# Side-chain swaps in a nanobody designed against KhpA

The target was the RNA-binding protein KhpA from Elusimicrobiaceae: MKDMALYLLKALAVNGESIVMEEREEQDKIYLTTKVDPADKGKVIGKDGCIIKAVRTVLSAAASKQNKKVFLKIED

The starting nanobody, numbered sequentially along its chain, was: EVQLVESGGGLVQPGGSLRLSCAASGFTFRYYIMSWVRQAPGKGLEWIGRIGYAGTANYNPSLESLVTISRDNSKNTLYLQMNSLRAEDTATYYCARNDYETIDPSDLDALGVWGQGTTVTVSS

Folding the sequences together gives this model.
């Protein structure tokens, strides 16, 4: 799941190696933590959250095939 | 330090209205979805609604006609307007910050930072 999230964020918002994605799974829940430079946090979120919502929607669709929920977090 | 401080609770008569405020500090408020949750005495947590980065809200369908969530990003403040209050609306009302983006707006597991709550009592 994290490789898909990294691909989408690099394609839509931030290009480069500064993004770190961590994934953990608890039962039917997938937690993705995105670490970016604080200066880039707004780019990952996008205007009115448009970037992060798009990413979350794709990830949720992919996870639902396995009856799992995605929780996507942006950290610094 | 990250803080959420609710205010505006108190005693209100049935049919009355009340506006709750939540003052946020210690983080960039506009970067977070924010939520309201309540807990009636002896009951579990009930999700009221959430409000997105630019002010689009999702509501618990059972409460949608009674509540309006708004935010003022310039004042780092979240609001809950409640109208036509009933005795069953007596609860502690919590402001919370969504640490996670999730497809299900009602999922309380998305909430990472909570205020201490403000108590609303609806009684004649």
């Amino acid at each position: 799941m994290k490789d898909m999230a990294l691909y989408l964020l690099k394609a839509l918002a931030v290009n480069g190696e500064s993004i770190v994605m961590e994934e953990r799974e608890e039962q039917d829940k997938i937690y993705l933590t995105t670490k970016v430079d604080p200066a880039d946090k707004g780019k990952v979120i996008g205007k009115d959250g448009c970037i992060i919502k798009a990413v979350r929607t794709v990830l949720s669709a992919a996870a639902s095939k396995q009856n799992k929920k995605v929780f996507l977090k942006i950290e610094d | 330090e990250v803080q959420l401080v609710e205010s505006g609770g108190g005693l209100v008569q049935p049919g009355g209205s009340l506006r709750l405020s939540c003052a946020a500090s210690g983080f960039t408020f506009r970067y977070y979805i924010m939520s309201w949750v309540r807990q009636a005495p002896g009951k579990g947590l009930e999700w009221i609604g959430r409000i997105g980065y630019a002010g689009t809200a999702n509501y618990n369908p059972s409460l949608e006609s009674l509540v309006t969530i708004s935010r003022d990003n310039s004042k780092n403040t979240l609001y809950l307007q409640m109208n036509s209050l009933r005795a069953e609306d007596t609860a502690t009302y919590y402001c919370a910050r969504n640490d996670y983006e999730t497809i299900d707006p009602s999922d309380l597991d998305a909430l990472g930072v909570w205020g201490q709550g403000t108590t609303v009592t609806v009684s004649s």

All structures and binding effects described here came from computation, not from measurement.

## Y32→W/Y100→H

Y32→W/Y100→H was predicted to weaken binding greatly relative to the starting design. In that design, binder Y32 in CDR1 hydrogen-bonded to target K41, while Y100 in CDR3 lay against target Y31, F71, L72 and K73. The variant could not be placed reliably on KhpA and was dropped. Tryptophan lacks the tyrosine hydroxyl and histidine offers a smaller, more polar ring, so either swap could have been responsible.

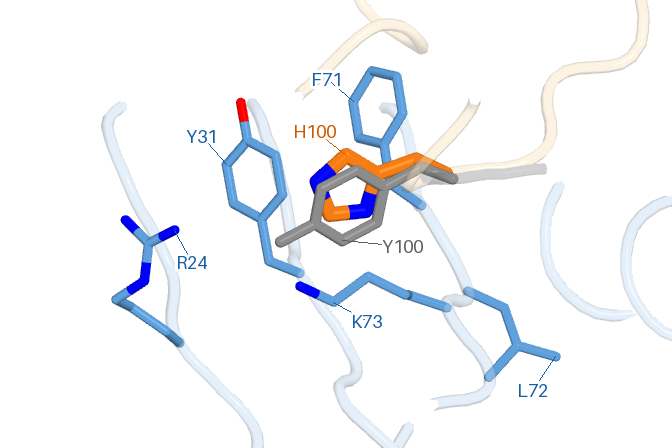
Y100→H beside target Y31, F71, L72 and K73, with the old side chain in gray, the new one in orange and target residues in blue. Here and below, any dashes link polar atoms that lie close in one sampled model; a bond that most other predictions lack is treated as absent in the text.

## E101→D/I103→E

The complex with the E101→D/I103→E variant was modelled as tighter than the starting one, and both swaps were carried forward. In CDR3, the shorter D101 kept the salt bridge to target R56 and the backbone hydrogen bond to L72, but gave up packing against I52 and L72. Binder E103 only grazed target R56 and S60, where isoleucine had packed. Binder Y53 also lost contact with target D48, and binder D107 its salt bridge to K69. These losses did not explain the gain.

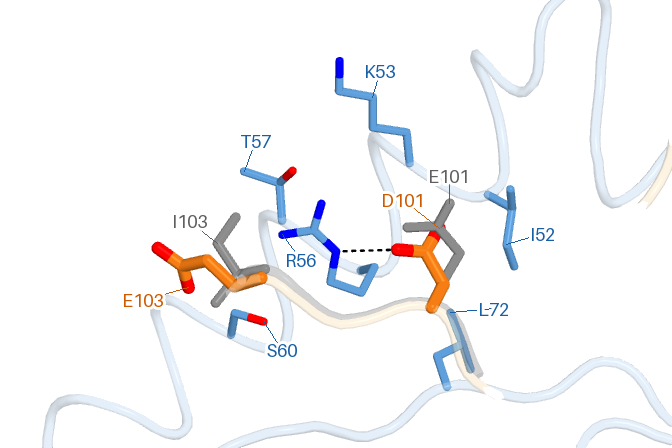
E101→D/I103→E with target I52, R56, S60 and L72.

## T56→S/E103→I

When T56→S/E103→I was assessed, the binder was predicted to outperform the best design so far, and both swaps were kept. Binder position 56 in CDR2 made no lasting target contact as either residue. The restored I103 again rested against target R56 and S60, and binder T102 gained a backbone hydrogen bond to R56. Better packing against this target helix was a plausible cause, although the two swaps were not separated.

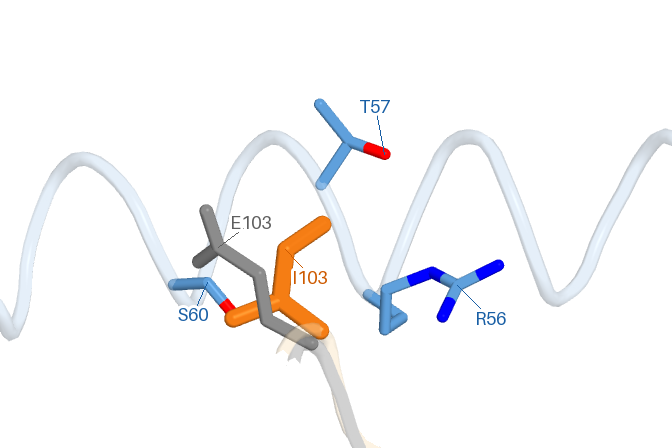
E103→I with target R56, T57 and S60.

## Y53→F

Introduced into the best design so far, Y53→F produced a large loss in predicted binding and was discarded. Binder Y53 in CDR2 had lain across target I45, G49, I52 and K53, a patch of helix and loop. With phenylalanine, no dependable binding orientation emerged. Because only the hydroxyl was removed, that group appeared to matter, although the contacts showed no hydrogen bond to explain why.

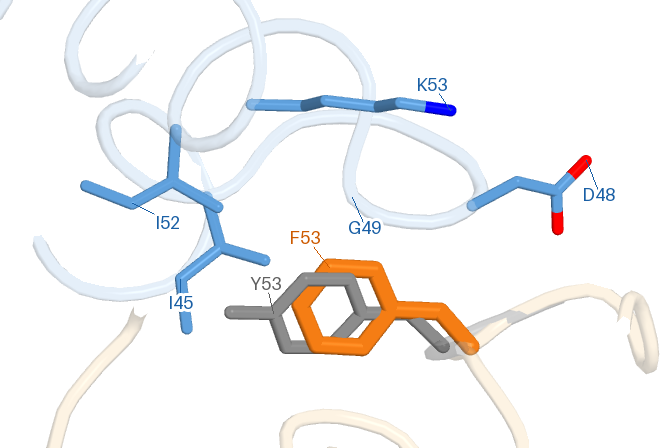
Y53→F with target I45, D48, G49, I52 and K53.

## D107→E

The effect of D107→E was to raise computed affinity, making this the best design so far. The CDR3 residue packed against target F71 both before and after the swap, so the contacts did not account for the gain. Glutamate keeps the negative charge and adds a methylene group, which may have fitted the aromatic ring better or placed the charge more favorably among nearby target lysines.

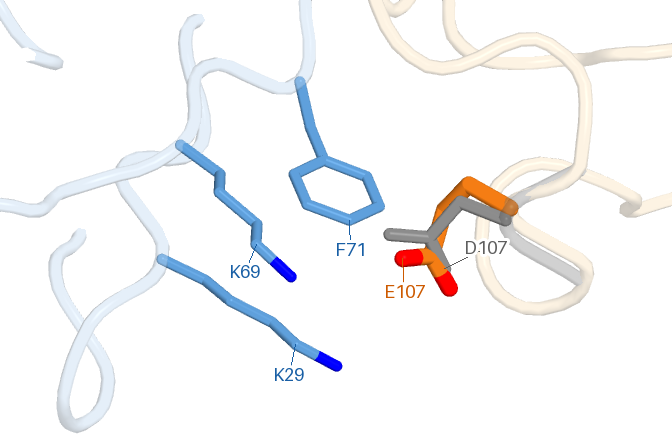
D107→E with target K29, K69 and F71.

## Y53→W/D109→S

The binder with Y53→W/D109→S was a much weaker predicted hit than the best design so far and was set aside. W53 kept the tyrosine's contacts with target G49, I52 and K53 and added I45 and D48. In CDR3, S109 still touched target F71 but lacked the aspartate's salt bridge to K29. The lost charge pair, an awkward fit of the larger ring, or both may have outweighed the broader contact.

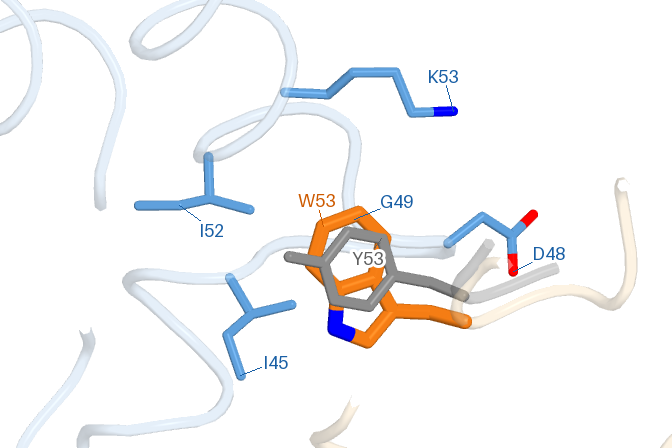
Y53→W with target I45, D48, G49, I52 and K53.

## D101→E/I103→G

D101→E/I103→G sharply weakened modelled binding, and neither swap was kept. Binder E101 preserved the salt bridge to target R56 and the backbone bond to L72, and added packing against L72. G103, having no side chain, lost target S60 and scarcely reached R56. Elsewhere, binder Y53 regained target D48, and binder R50 no longer sat near the like charge of R56. Lost packing or a looser CDR3 may have offset these apparent benefits, but the longer acid could also have been at fault.

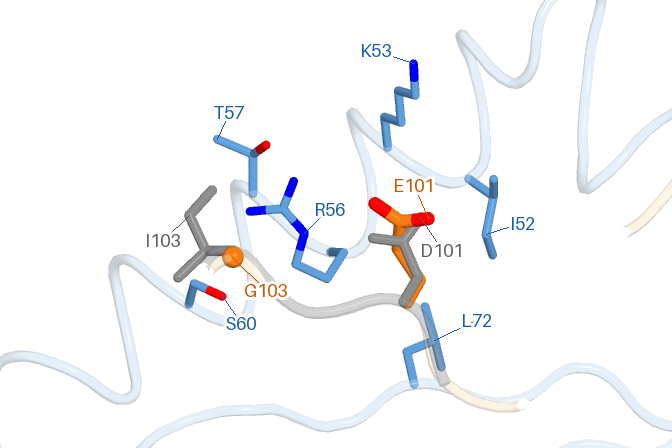
D101→E/I103→G with target I52, R56, S60 and L72.

## E107→K

The complex with the E107→K variant was predicted to be far less tight than that of the best design so far, so glutamate stayed. Binder E107 had rested on target F71, whereas the lysine variant had no trustworthy placement. The swap reversed a charge in the neighborhood of target K29 and K69, making electrostatic repulsion a reasonable inference.

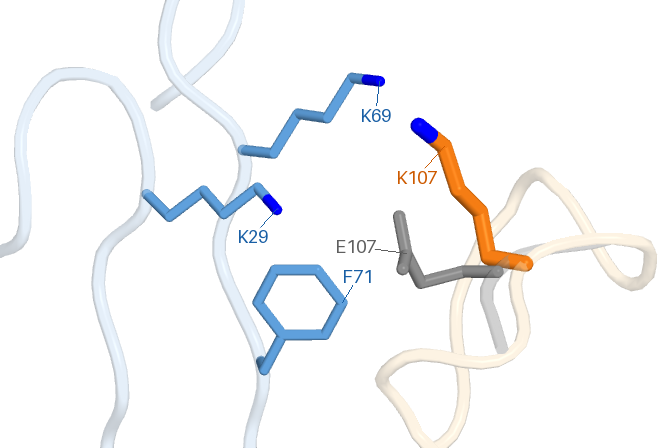
E107→K with target K29, K69 and F71.

## Y31→I/D109→N

On assessment of Y31→I/D109→N, the binder fell far short of the best design so far in predicted binding and was not retained. Binder Y31 in CDR1 had covered target K41, G42 and I45, whereas I31 missed G42. N109 stayed against target F71 but, being neutral, formed no salt bridge with K29. Binder Y32 also lost its hydrogen bond to K41, and Y53 its contact with target K53. Both a loosened CDR1 and the missing charge could have contributed.

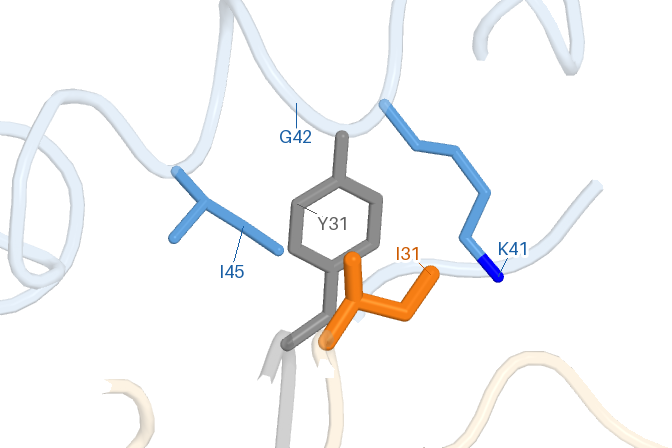
Binder Y31→I with target K41, G42 and I45.

## Y53→T/D101→I

Placed in the best design so far, Y53→T/D101→I caused a steep loss in computed binding and was rejected. The bound arrangement was too uncertain to give new contacts. Threonine was probably too short to cover target G49, I52 and K53 as binder Y53 had. Isoleucine could not replace the salt bridge from binder D101 to target R56, and its branching may have disturbed the backbone bond to L72.

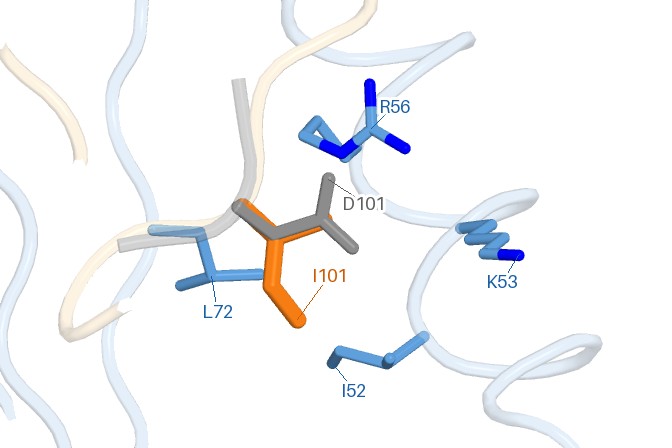
D101→I with target I52, K53, R56 and L72.

## Y53→R/Y100→H

What Y53→R/Y100→H did was lower predicted affinity severely, leaving the best design so far in place. No reliable complex was obtained. Arginine would have brought positive charge to where binder Y53 had packed against target K53, while histidine would have offered less surface than Y100 to target Y31, F71, L72 and K73. Both designs containing H100 had fared badly, but each carried a second swap.

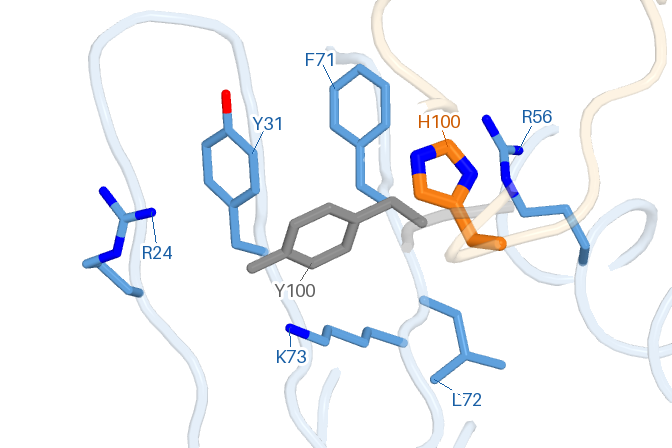
Y100→H with target Y31, R56, F71, L72 and K73.

## Y100→M/D101→V

With Y100→M/D101→V, the binder was computed to be a far weaker hit than the best design so far and was dropped. Its position on the target remained unresolved. Methionine removed the aromatic ring that had lain on the target strands around F71, and valine removed the charge that had paired with target R56. Altering two adjacent anchors may have unseated CDR3, although their shares of the loss were unknown.

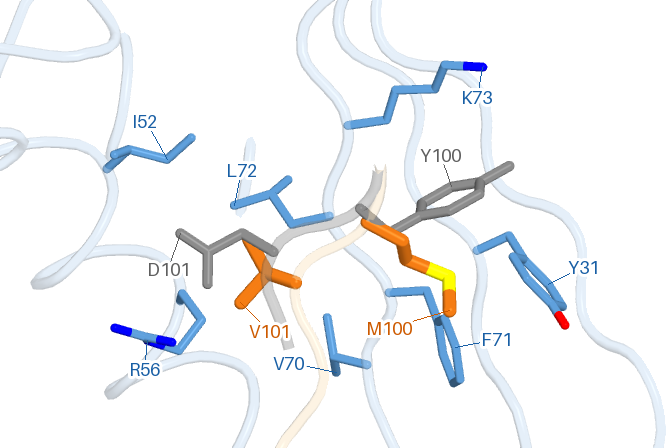
Y100→M/D101→V, laid onto the earlier design's pose, with target Y31, R56, F71, L72 and K73.

## D101→E

D101→E alone greatly weakened predicted binding, so aspartate was retained. Binder E101 kept both the salt bridge to target R56 and the backbone bond to L72. It also added packing against I52 and L72, while binder Y53 gained target D48, so the contacts gave no evident reason for the loss. This design isolated side-chain length, and suggested that the shorter acid held both polar interactions with less strain or less loss of flexibility.

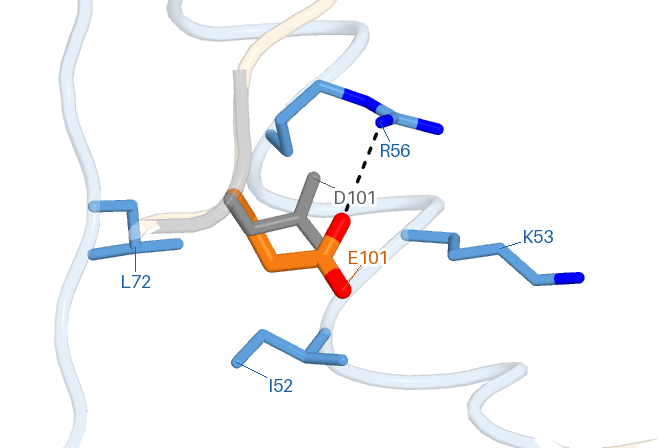
D101→E with target I52, K53, R56 and L72.

## D99→E/T102→A

Assessed with D99→E/T102→A, the binder was expected to underperform the best design so far by a wide margin, and both CDR3 swaps were discarded. D99 had only brushed target L72 and K73, and E99 brushed K73 alone. A102 kept the threonine's backbone hydrogen bond to target R56 and its contact with F71. Binder Y32 gained a hydrogen bond to target D76, E107 a salt bridge to target K69, and A110 packing against target F71. The contacts left the loss unexplained, though a change in the loop's preferred shape was possible.

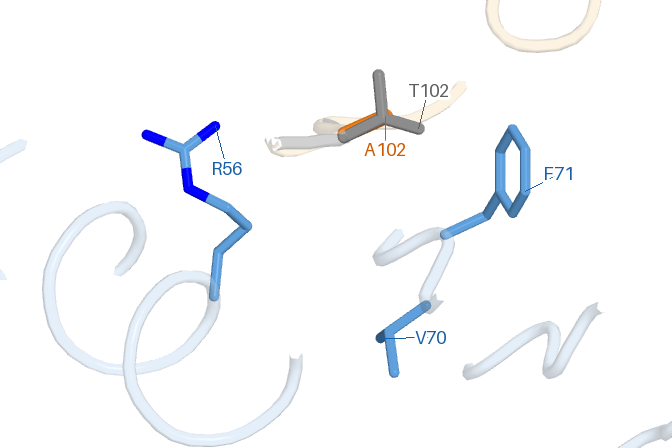
T102→A with target R56, V70 and F71.

## A54→H/Y100→W

Added to the best design so far, A54→H/Y100→W produced a loss in modelled binding and was not kept. H54 in CDR2 touched target D48 as alanine had, and W100 retained target Y31, F71, L72 and K73. Binder D101 gained packing against L72 and E107 a salt bridge to target K69, but binder Y53 lost target K53 and T102 lost its backbone bond to target R56. The loss was milder than in the other designs altering position 100, perhaps because a large aromatic ring remained.

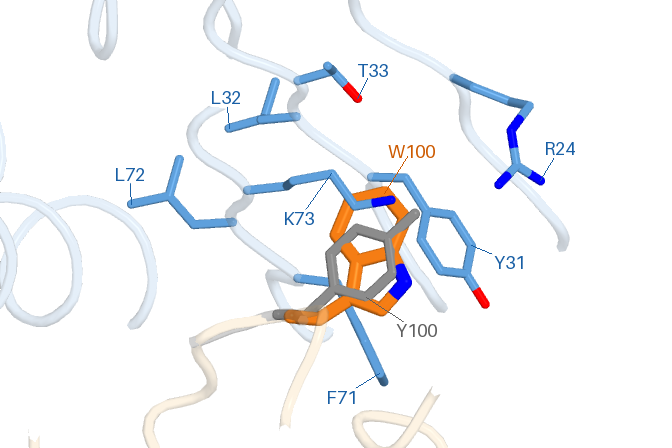
Y100→W with target R24, Y31, F71, L72 and K73.

## Y31→I/D99→T

The result of Y31→I/D99→T was a much lower computed affinity, and the design was set aside. Binder Y31 had packed against target K41, G42 and I45, and D99 had made only glancing contact with target L72 and K73. The variant yielded no convincing bound structure. As with the earlier swaps at these positions, the outcome could have reflected a need for the ring at 31 or a loop-shaping role for D99, but neither was tested alone.

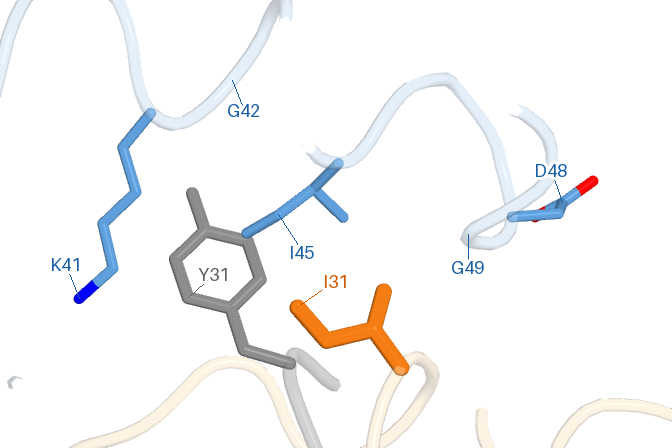
Binder Y31→I with target K41, G42, I45, D48 and G49.

## Y32→I/Y100→R

The binder carrying Y32→I/Y100→R was a far weaker predicted hit than the best design so far and was rejected. It could not be positioned with confidence. The side chain of I32 could not reproduce the tyrosine's hydrogen bond to target K41. R100 replaced the ring that had lain against target Y31, F71, L72 and K73 with a positive charge, which K73 and the nearby target R24 may have repelled.

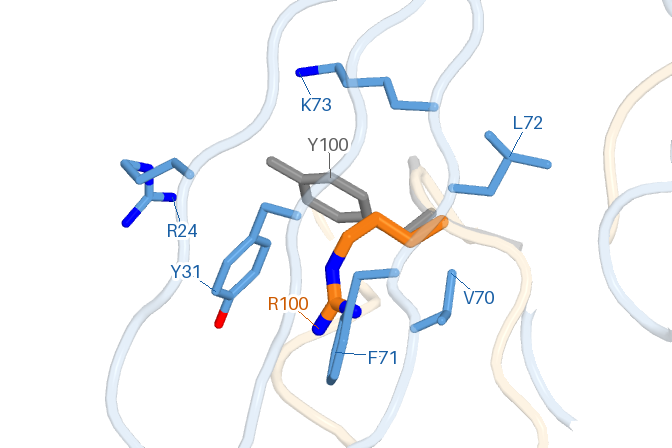
Y100→R, laid onto the earlier design's pose, with target R24, Y31, F71, L72 and K73.

## T56→S/E101→D/D107→E and the preferences of KhpA

The best design overall differed from the start by T56→S/E101→D/D107→E. It had a confidently modelled interface and was predicted to bind far better.

Its sequence was: EVQLVESGGGLVQPGGSLRLSCAASGFTFRYYIMSWVRQAPGKGLEWIGRIGYAGSANYNPSLESLVTISRDNSKNTLYLQMNSLRAEDTATYYCARNDYDTIDPSELDALGVWGQGTTVTVSS

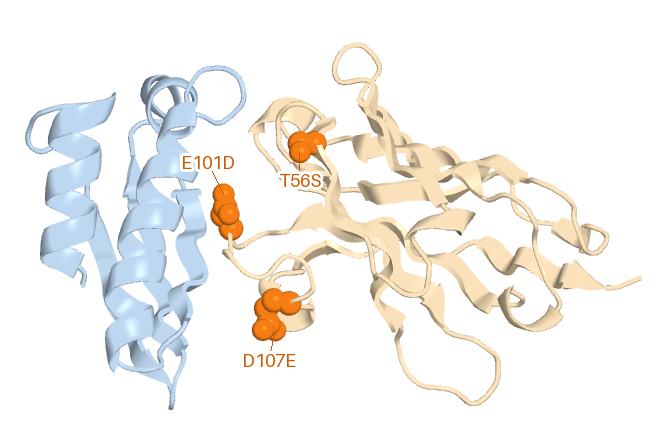
The whole final complex, with the target in pale blue, the binder in pale orange and the side chains that differ from the start as orange spheres.

The predictions favored an acidic CDR3 spanning the target's R56 helix and the strand around F71. Single swaps gave the firmest evidence: aspartate over glutamate at binder position 101, which paired with R56 and bonded to the L72 backbone; glutamate over aspartate or lysine at 107; and, in CDR2, tyrosine over phenylalanine at 53.

Paired swaps gave more tentative support to binder Y31 and Y32 against the target's K41 helix, Y100 on its strands, a hydrophobic I103 against target R56 and S60, and an acidic D109 opposite target K29. They also favored leaving binder A54, D99 and T102 unchanged.

The changes to avoid, according to the predictions, were adding positive charge near the target's lysines and arginines, neutralizing the salt-bridging acids, and replacing the interface tyrosines. Extra contacts alone did not signal better predicted binding, which appeared to depend more on matching charge and side-chain size to each site.